# Editing a minibinder against a HicA family toxin

The binder covered a patch of strands, loops and one helix on its target, a HicA family addiction module toxin from an Actinomycetes bacterium. This surface mixed charged and polar side chains with exposed hydrophobic ones.

Target sequence: MVDPRFPSMKAKQLRRVIDRLGYVRARKGSGSHQTLKAPGRPTIVWAHHDGATLAPGLVHAVLCKQIGLDVEEALALLSKKGR

Starting binder, 94 residues: MNEKEKEEEEEQKELEEQKDLIYEKMSILQRMLQKFFERGDYSPEEEKIMDQIEKQYAELTEMLNSPFSLEEMKEVLSSAQEFVDKVTKEYFLQ

Structure prediction before any mutation:
């Protein structure tokens, strides 16, 4: 179940949150997909252009299921987006 | 609870189960990429497999961001499982 406190947002906004967690491009793939890695965190795939709007369920999944943050930690990061 | 409400609850439960399976496959694909990175140097063939892993991950991500039918989700999940099994056998068990 998606926590209702998770917002939809533009991919660019979520990407800035991911970058603040230390994620950097691990390899240059053949397409628009990017593999990102960060020290001490799971590797993730980024497959969204900046203008895409991401549904709340996907925002929650990226931060909590794929990256593995606690819900409260994820929400705190989202409140600081663009900082 | 009437029959219409019962059917809607069963459909919603199945939809949520499919989404959980999508999250599971995405996690497996992430771990595969991590294993390739931990190995370090990798061949052009292995780079193609990593590209395919990224593509499969992106397809699963799209299922979460867009309205798809239950049947479409099951088809993508079946294809993803076949891909995961193939990569595991070729690169991680031998």
């Amino acid at each position: 179940m998606v926590d209702p406190r998770f917002p939809s947002m533009k991919a660019k906004q979520l990407r800035r949150v991911i970058d603040r967690l230390g994620y950097v491009r691990a390899r240059k793939g053949s397409g628009s997909h990017q593999t990102l890695k960060a020290p001490g965190r799971p590797t993730i795939v980024w497959a969204h252009h900046d203008g895409a709007t991401l549904a709340p369920g996907l925002v929650h999944a990226v931060l909590c299921k794929q990256i593995g943050l606690d819900v409260e930690e994820a929400l705190a990061l989202l409140s600081k987006k663009g900082r | 609870m009437n029959e219409k409400e019962k059917e809607e609850e069963e459909e919603q439960k199945e939809l949520e189960e499919q989404k959980d399976l999508i999250y599971e496959k995405m996690s497996i694909l992430q771990r595969m990429l991590q294993k390739f990175f931990e190995r370090g140097d990798y061949s052009p063939e292995e780079e193609k497999i990593m590209d395919q892993i990224e593509k499969q991950y992106a397809e699963l991500t799209e299922m979460l961001n867009s309205p798809f039918s239950l049947e479409e989700m099951k088809e993508v999940l079946s294809s993803a499982q076949e891909f995961v099994d193939k990569v595991t056998k070729e690169y991680f068990l031998q």

The binder met the target with its first two helices and the loop after the second. All structures and outcomes here were computed predictions, untested by experiment. Each round edited the baseline, meaning the best binder up to that point.

1. E54Q+Y57K changed the second helix, where E54 formed a salt bridge with target R27 and a hydrogen bond with target T35, and Y57 rested on target V45. The modelled interaction got weaker. The variant could not be placed reliably on the target. Removing a negative charge and adding a positive one may have been unfavorable near an arginine, though either edit could have been responsible.

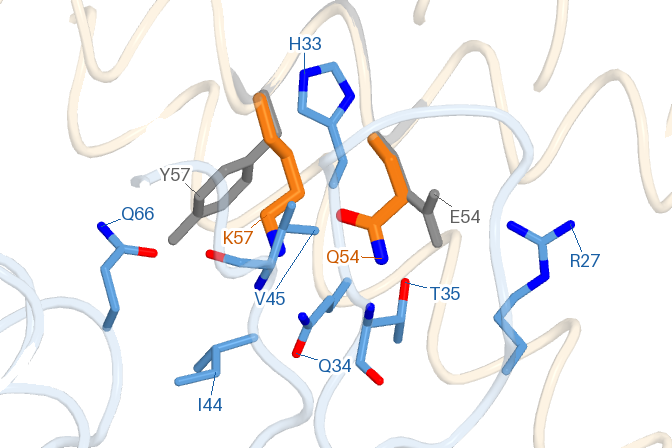
E54Q+Y57K laid onto the earlier design's pose, with old side chains gray, new ones orange, and target residues including R27, T35 and V45 blue. The close-ups each come from a single predicted structure, whose polar contacts are dashed; the discussion ignores those that don't recur across predictions.

2. Q30E replaced a first-helix glutamine that hydrogen-bonded to the backbone of target T43 and touched target T43, I44 and Q66. The modelled interaction stayed about the same, and the edit was not kept. Glutamate retained only the I44 contact, suggesting that the others contributed little here.

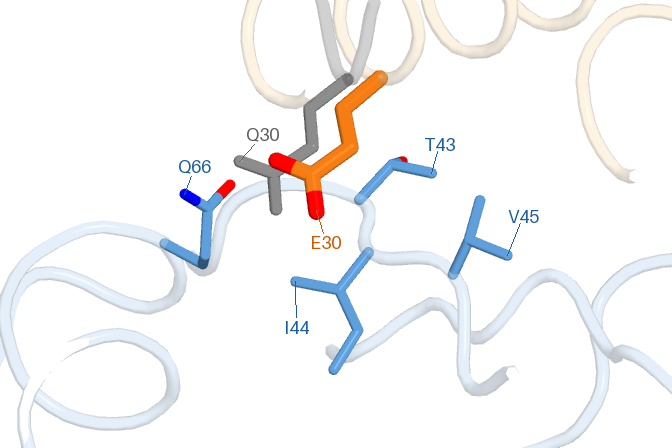
Q30E beside target T43, I44 and Q66.

3. F37L+Q56N altered both contacting helices. F37, on the first, lay against target A26, R27, T35 and T43, while Q56 had no lasting target contact. The modelled interaction got much stronger, and the pair entered the baseline. L37 touched target A26, R27 and T43, binder L33 newly reached target T35 and T43, and N56 stayed clear. The smaller leucine may have let the helix settle closer, but neither edit was tried alone.

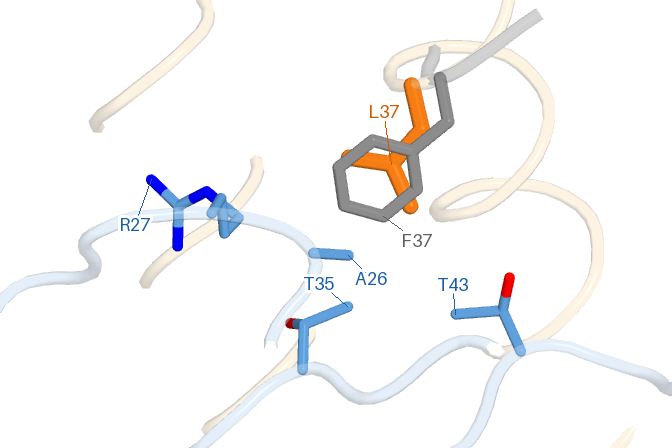
F37L among target A26, R27, T35 and T43.

4. E54D shortened the glutamate that paired with target R27, hydrogen-bonded to target T35 and lay against target H33 and V45. The result was a much weaker modelled interaction. No dependable binding arrangement emerged. Since aspartate kept the charge, the position probably needed glutamate's reach as well.

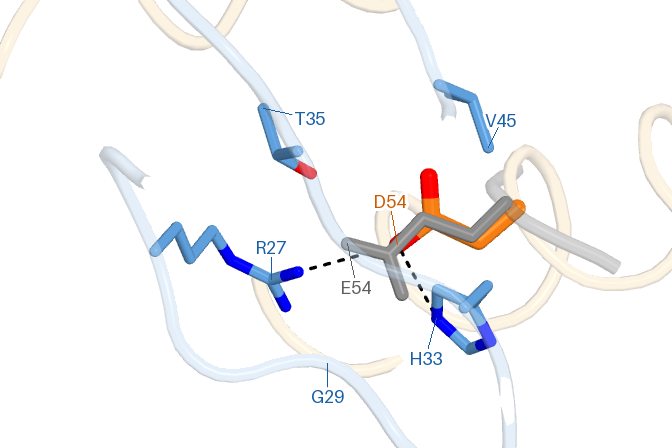
E54D near target R27, H33, T35 and V45.

5. Y23F+M50K+E54S changed Y23, which touched target A61 and K65, along with M50 and E54, which both met target R27. The modelled interaction weakened sharply, and the binder's placement became uncertain. Removing an acid while adding a lysine beside that arginine plausibly caused repulsion, although the edits' effects could not be separated.

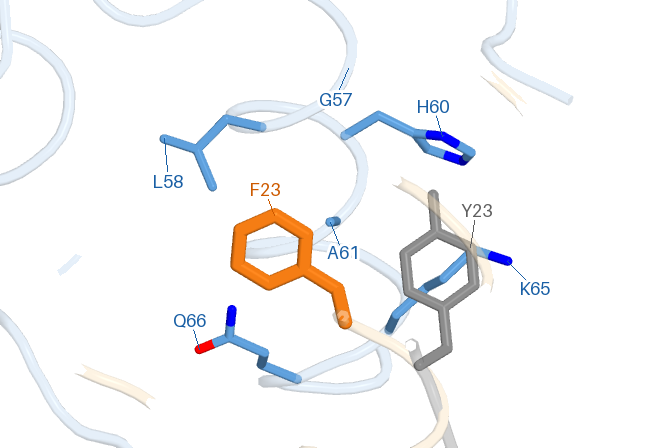
Y23F beside target A61 and K65.

6. L15F enlarged a first-helix residue that had no persistent contact with the target. The modelled interaction was essentially unchanged, so leucine stayed. Phenylalanine found no steady partner either, consistent with a position outside the interface.

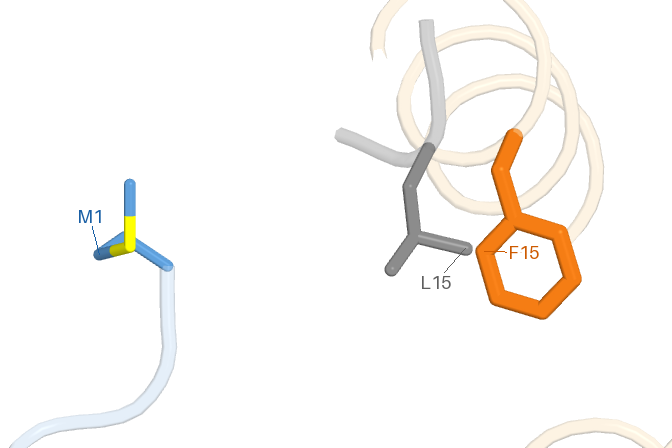
L15F shown with target M1.

7. D51E+N65Y edited the second helix and the following loop. D51 formed a salt bridge with target R27 and touched target S30; N65 hydrogen-bonded to the target backbone at T53 and A55 and touched target L54 and L58. Together the edits made the modelled interaction weaker. E51 only grazed R27, while Y65 traded the backbone bonds for one to target H48. Binder E47 lost its bond to R27, and binder T61 and L64 left L58. The bulkier pair may have displaced the helix.

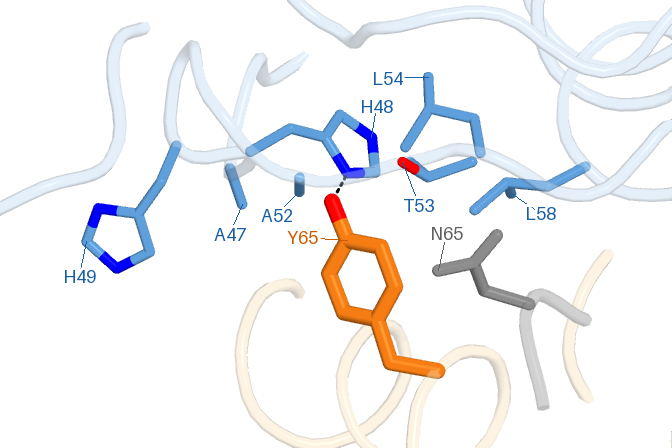
N65Y among target H48, A52, L54 and L58.

8. Q34D put an acid on the first helix, where glutamine only brushed target P42 and T43. The modelled interaction strengthened, making this the baseline. D34 formed a salt bridge with target K37 and a hydrogen bond with target T43, so pairing with the nearby positive charge likely helped.

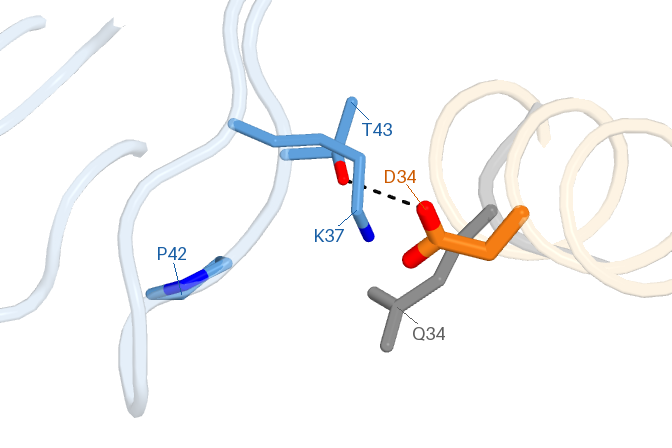
Q34D near target K37, P42 and T43.

9. T61Q lengthened a second-helix residue that leaned on target L58. A stronger modelled interaction followed, and the edit was carried forward. Q61 kept that contact and hydrogen-bonded to target H48 and Q66, while binder Y57 gained contact with target I44. The longer amide apparently reached polar partners that threonine could not.

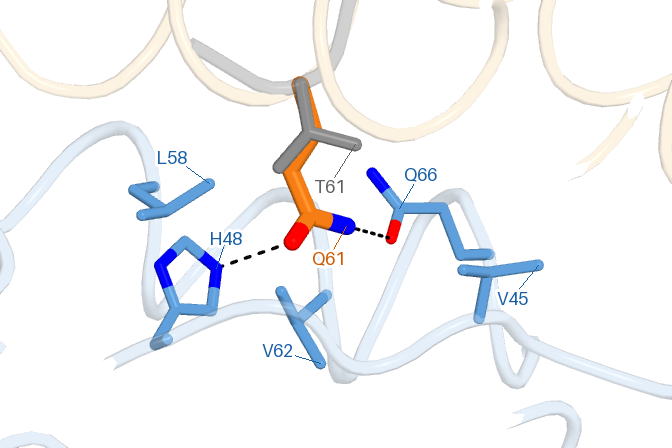
T61Q among target H48, L58 and Q66.

10. E54Y put an aromatic ring in place of the glutamate contacting target R27, H33, T35 and V45. The modelled interaction became far weaker. The complex was too uncertain to read contacts from, but a bulky, neutral tyrosine presumably could not replace the charge pairing with R27.

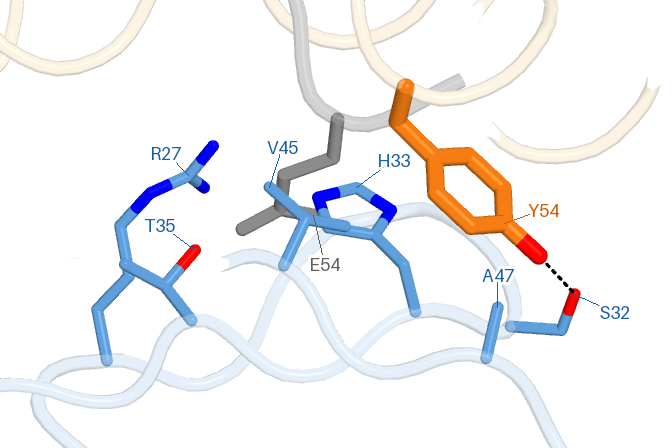
E54Y near target R27, H33, T35 and V45.

11. Y57L replaced a tyrosine that lay across target I44, V45 and Q66 and hydrogen-bonded to the last. The modelled interaction held about level, and the baseline stood. L57 touched only V45, while binder Q30 gained hydrogen bonds to target T43 and Q66, possibly offsetting the loss.

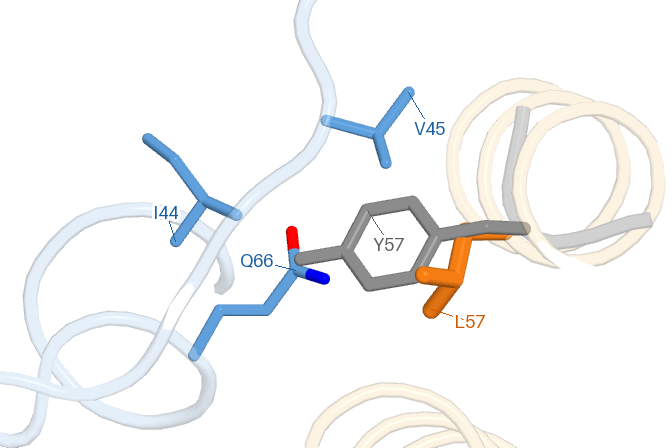
Y57L beside target I44, V45 and Q66.

12. Y23N exchanged the first-helix ring resting on target K65 for a small amide. There was no appreciable change in the modelled interaction, and tyrosine was retained. N23 still touched K65, and binder Q30 gained bonds to the target backbone. The ring appeared dispensable.

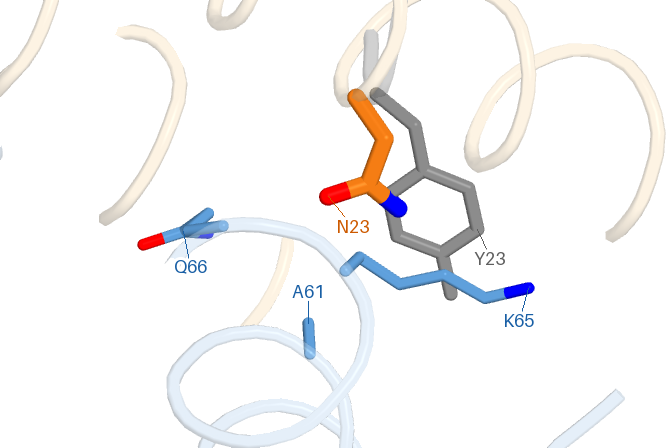
Y23N near target A61, K65 and Q66.

13. E54I+K55E changed the glutamate bonded to target R27 and T35 and the neighboring lysine, which touched target H33. The modelled interaction got much weaker. I54 still lay against target H33 and V45 but made no polar bonds, and E55 scarcely reached H33. Binder Q61 also lost its bond to target Q66. An acid one position along seemed unable to stand in for E54.

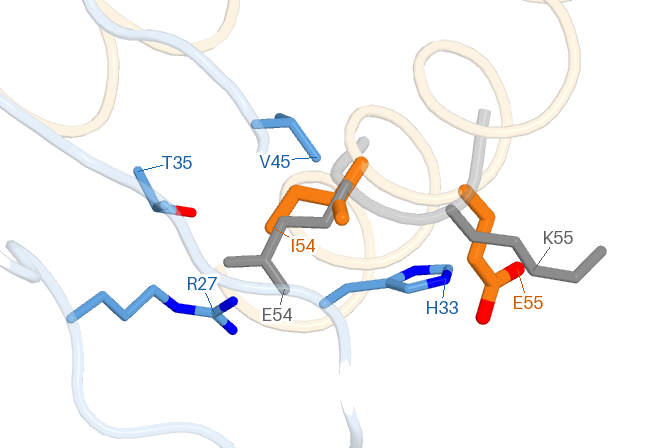
E54I+K55E with target R27, H33, T35 and V45.

14. L64S put a small polar residue at the end of the second helix, where leucine touched target L58. The modelled interaction was about as strong as before, and the edit was set aside. Serine made no lasting contact, and binder Y57 and N65 lost their hydrogen bonds to the target. The contacts did not explain why these losses were tolerated.

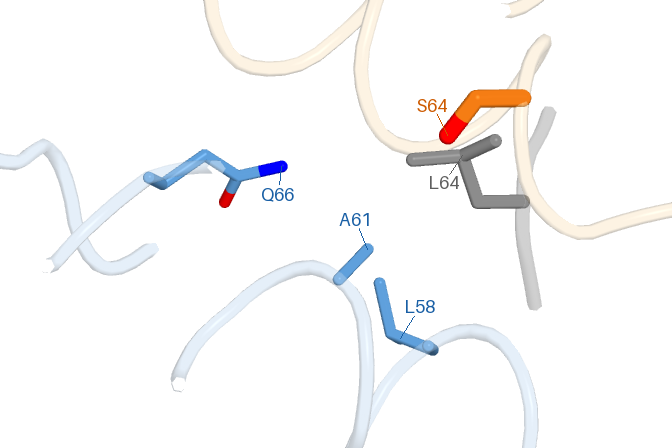
L64S near target L58, A61 and Q66.

15. Q61H replaced the glutamine that hydrogen-bonded to target H48 and Q66 and touched target L58. This left the modelled interaction far weaker. Histidine sat against target H48, L58 and V62 without those bonds. Its rigid ring probably fitted poorly where a flexible amide could align with polar partners.

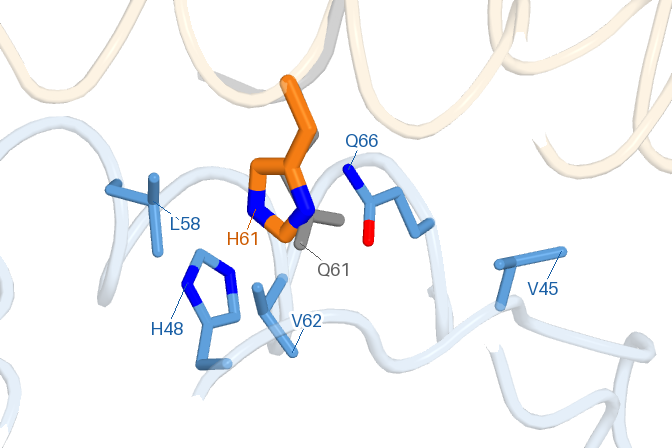
Q61H among target H48, L58, V62 and Q66.

16. E54L substituted a hydrophobic side chain for the glutamate that bonded to target R27 and T35 and touched target H33 and V45. The modelled interaction weakened greatly. Leucine preserved the H33 and V45 contacts but neither polar bond, suggesting that filling the space was not enough without the carboxylate.

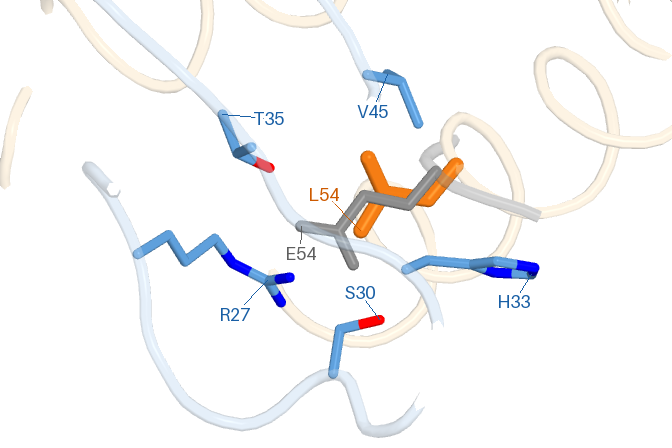
E54L with target R27, H33, T35 and V45.

17. Q30N shortened a glutamine that, in this baseline, rested against target P42 and T43. The modelled interaction came out weaker. N30 hydrogen-bonded to target Q66 and the target T43 backbone, but binder Q61 lost its bond to Q66 and binder Y57 left target I44. The shorter amide may have gained its bonds at its neighbors' expense.

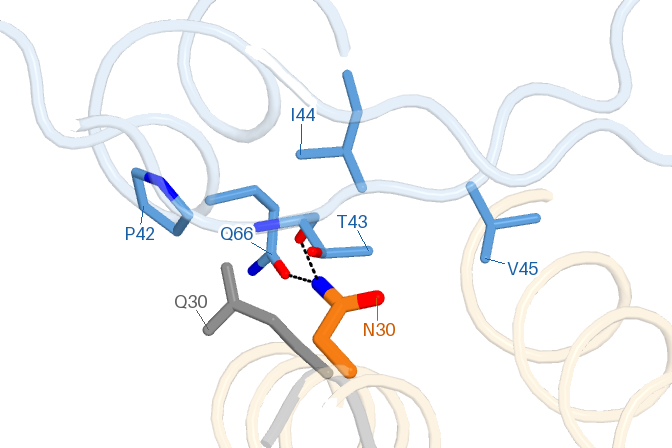
Q30N beside target P42, T43, I44 and Q66.

18. D34Q+I49A+S66E restored glutamine where D34 bonded to target K37 and T43, and changed second-helix I49 and loop S66, neither in steady contact with the target. The modelled interaction got stronger, and all three edits were kept. Q34 held the T43 hydrogen bond without the salt bridge, A49 stayed clear, and binder E66 touched target A55. Binder Q30 gained bonds to the target backbone at T43 and Q66. These new contacts may have helped, but no single edit could be credited.

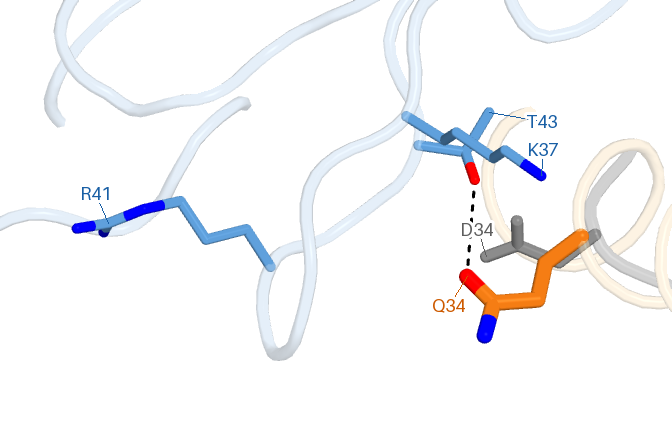
D34Q near target K37, R41 and T43.

The best design overall came from round 18 and carried F37L+I49A+Q56N+T61Q+S66E. Its modelled interaction was much stronger than the starting binder's, and its interface was predicted with confidence.

Final binder: MNEKEKEEEEEQKELEEQKDLIYEKMSILQRMLQKFLERGDYSPEEEKAMDQIEKNYAELQEMLNEPFSLEEMKEVLSSAQEFVDKVTKEYFLQ

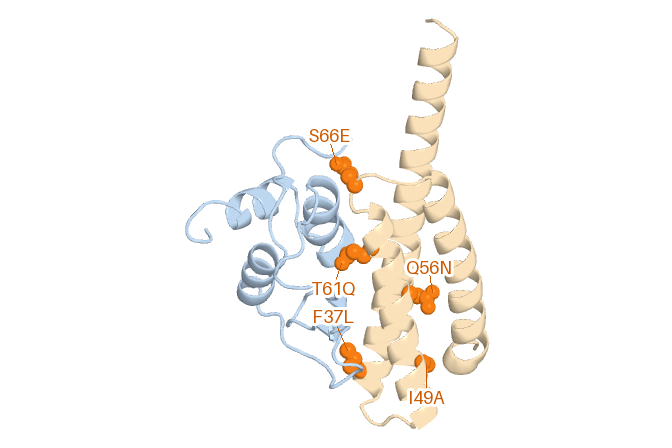
The final complex, with the target pale blue, the binder pale orange and side chains that differ from the start as orange spheres.

Above all, the predictions favored glutamate at binder position 54, long enough to pair with target R27 and hydrogen-bond to target T35, with binder E47, M50 and D51 also gathered around that arginine. They favored glutamine at 61, linking target H48 and Q66 while resting on target L58. With less certainty, because the edits came in groups, they favored leucine at 37 against target A26 and R27, and asparagine at 65 bonding to the target backbone.

Binder positions 15, 23, 57 and 64 each tolerated a single substitution, position 30 accepted glutamine or glutamate, and both aspartate and glutamine at 34 appeared in improved designs. The predictions argued against histidine at 61, asparagine at 30, the D51E+N65Y combination, and any shortening or neutralizing of E54.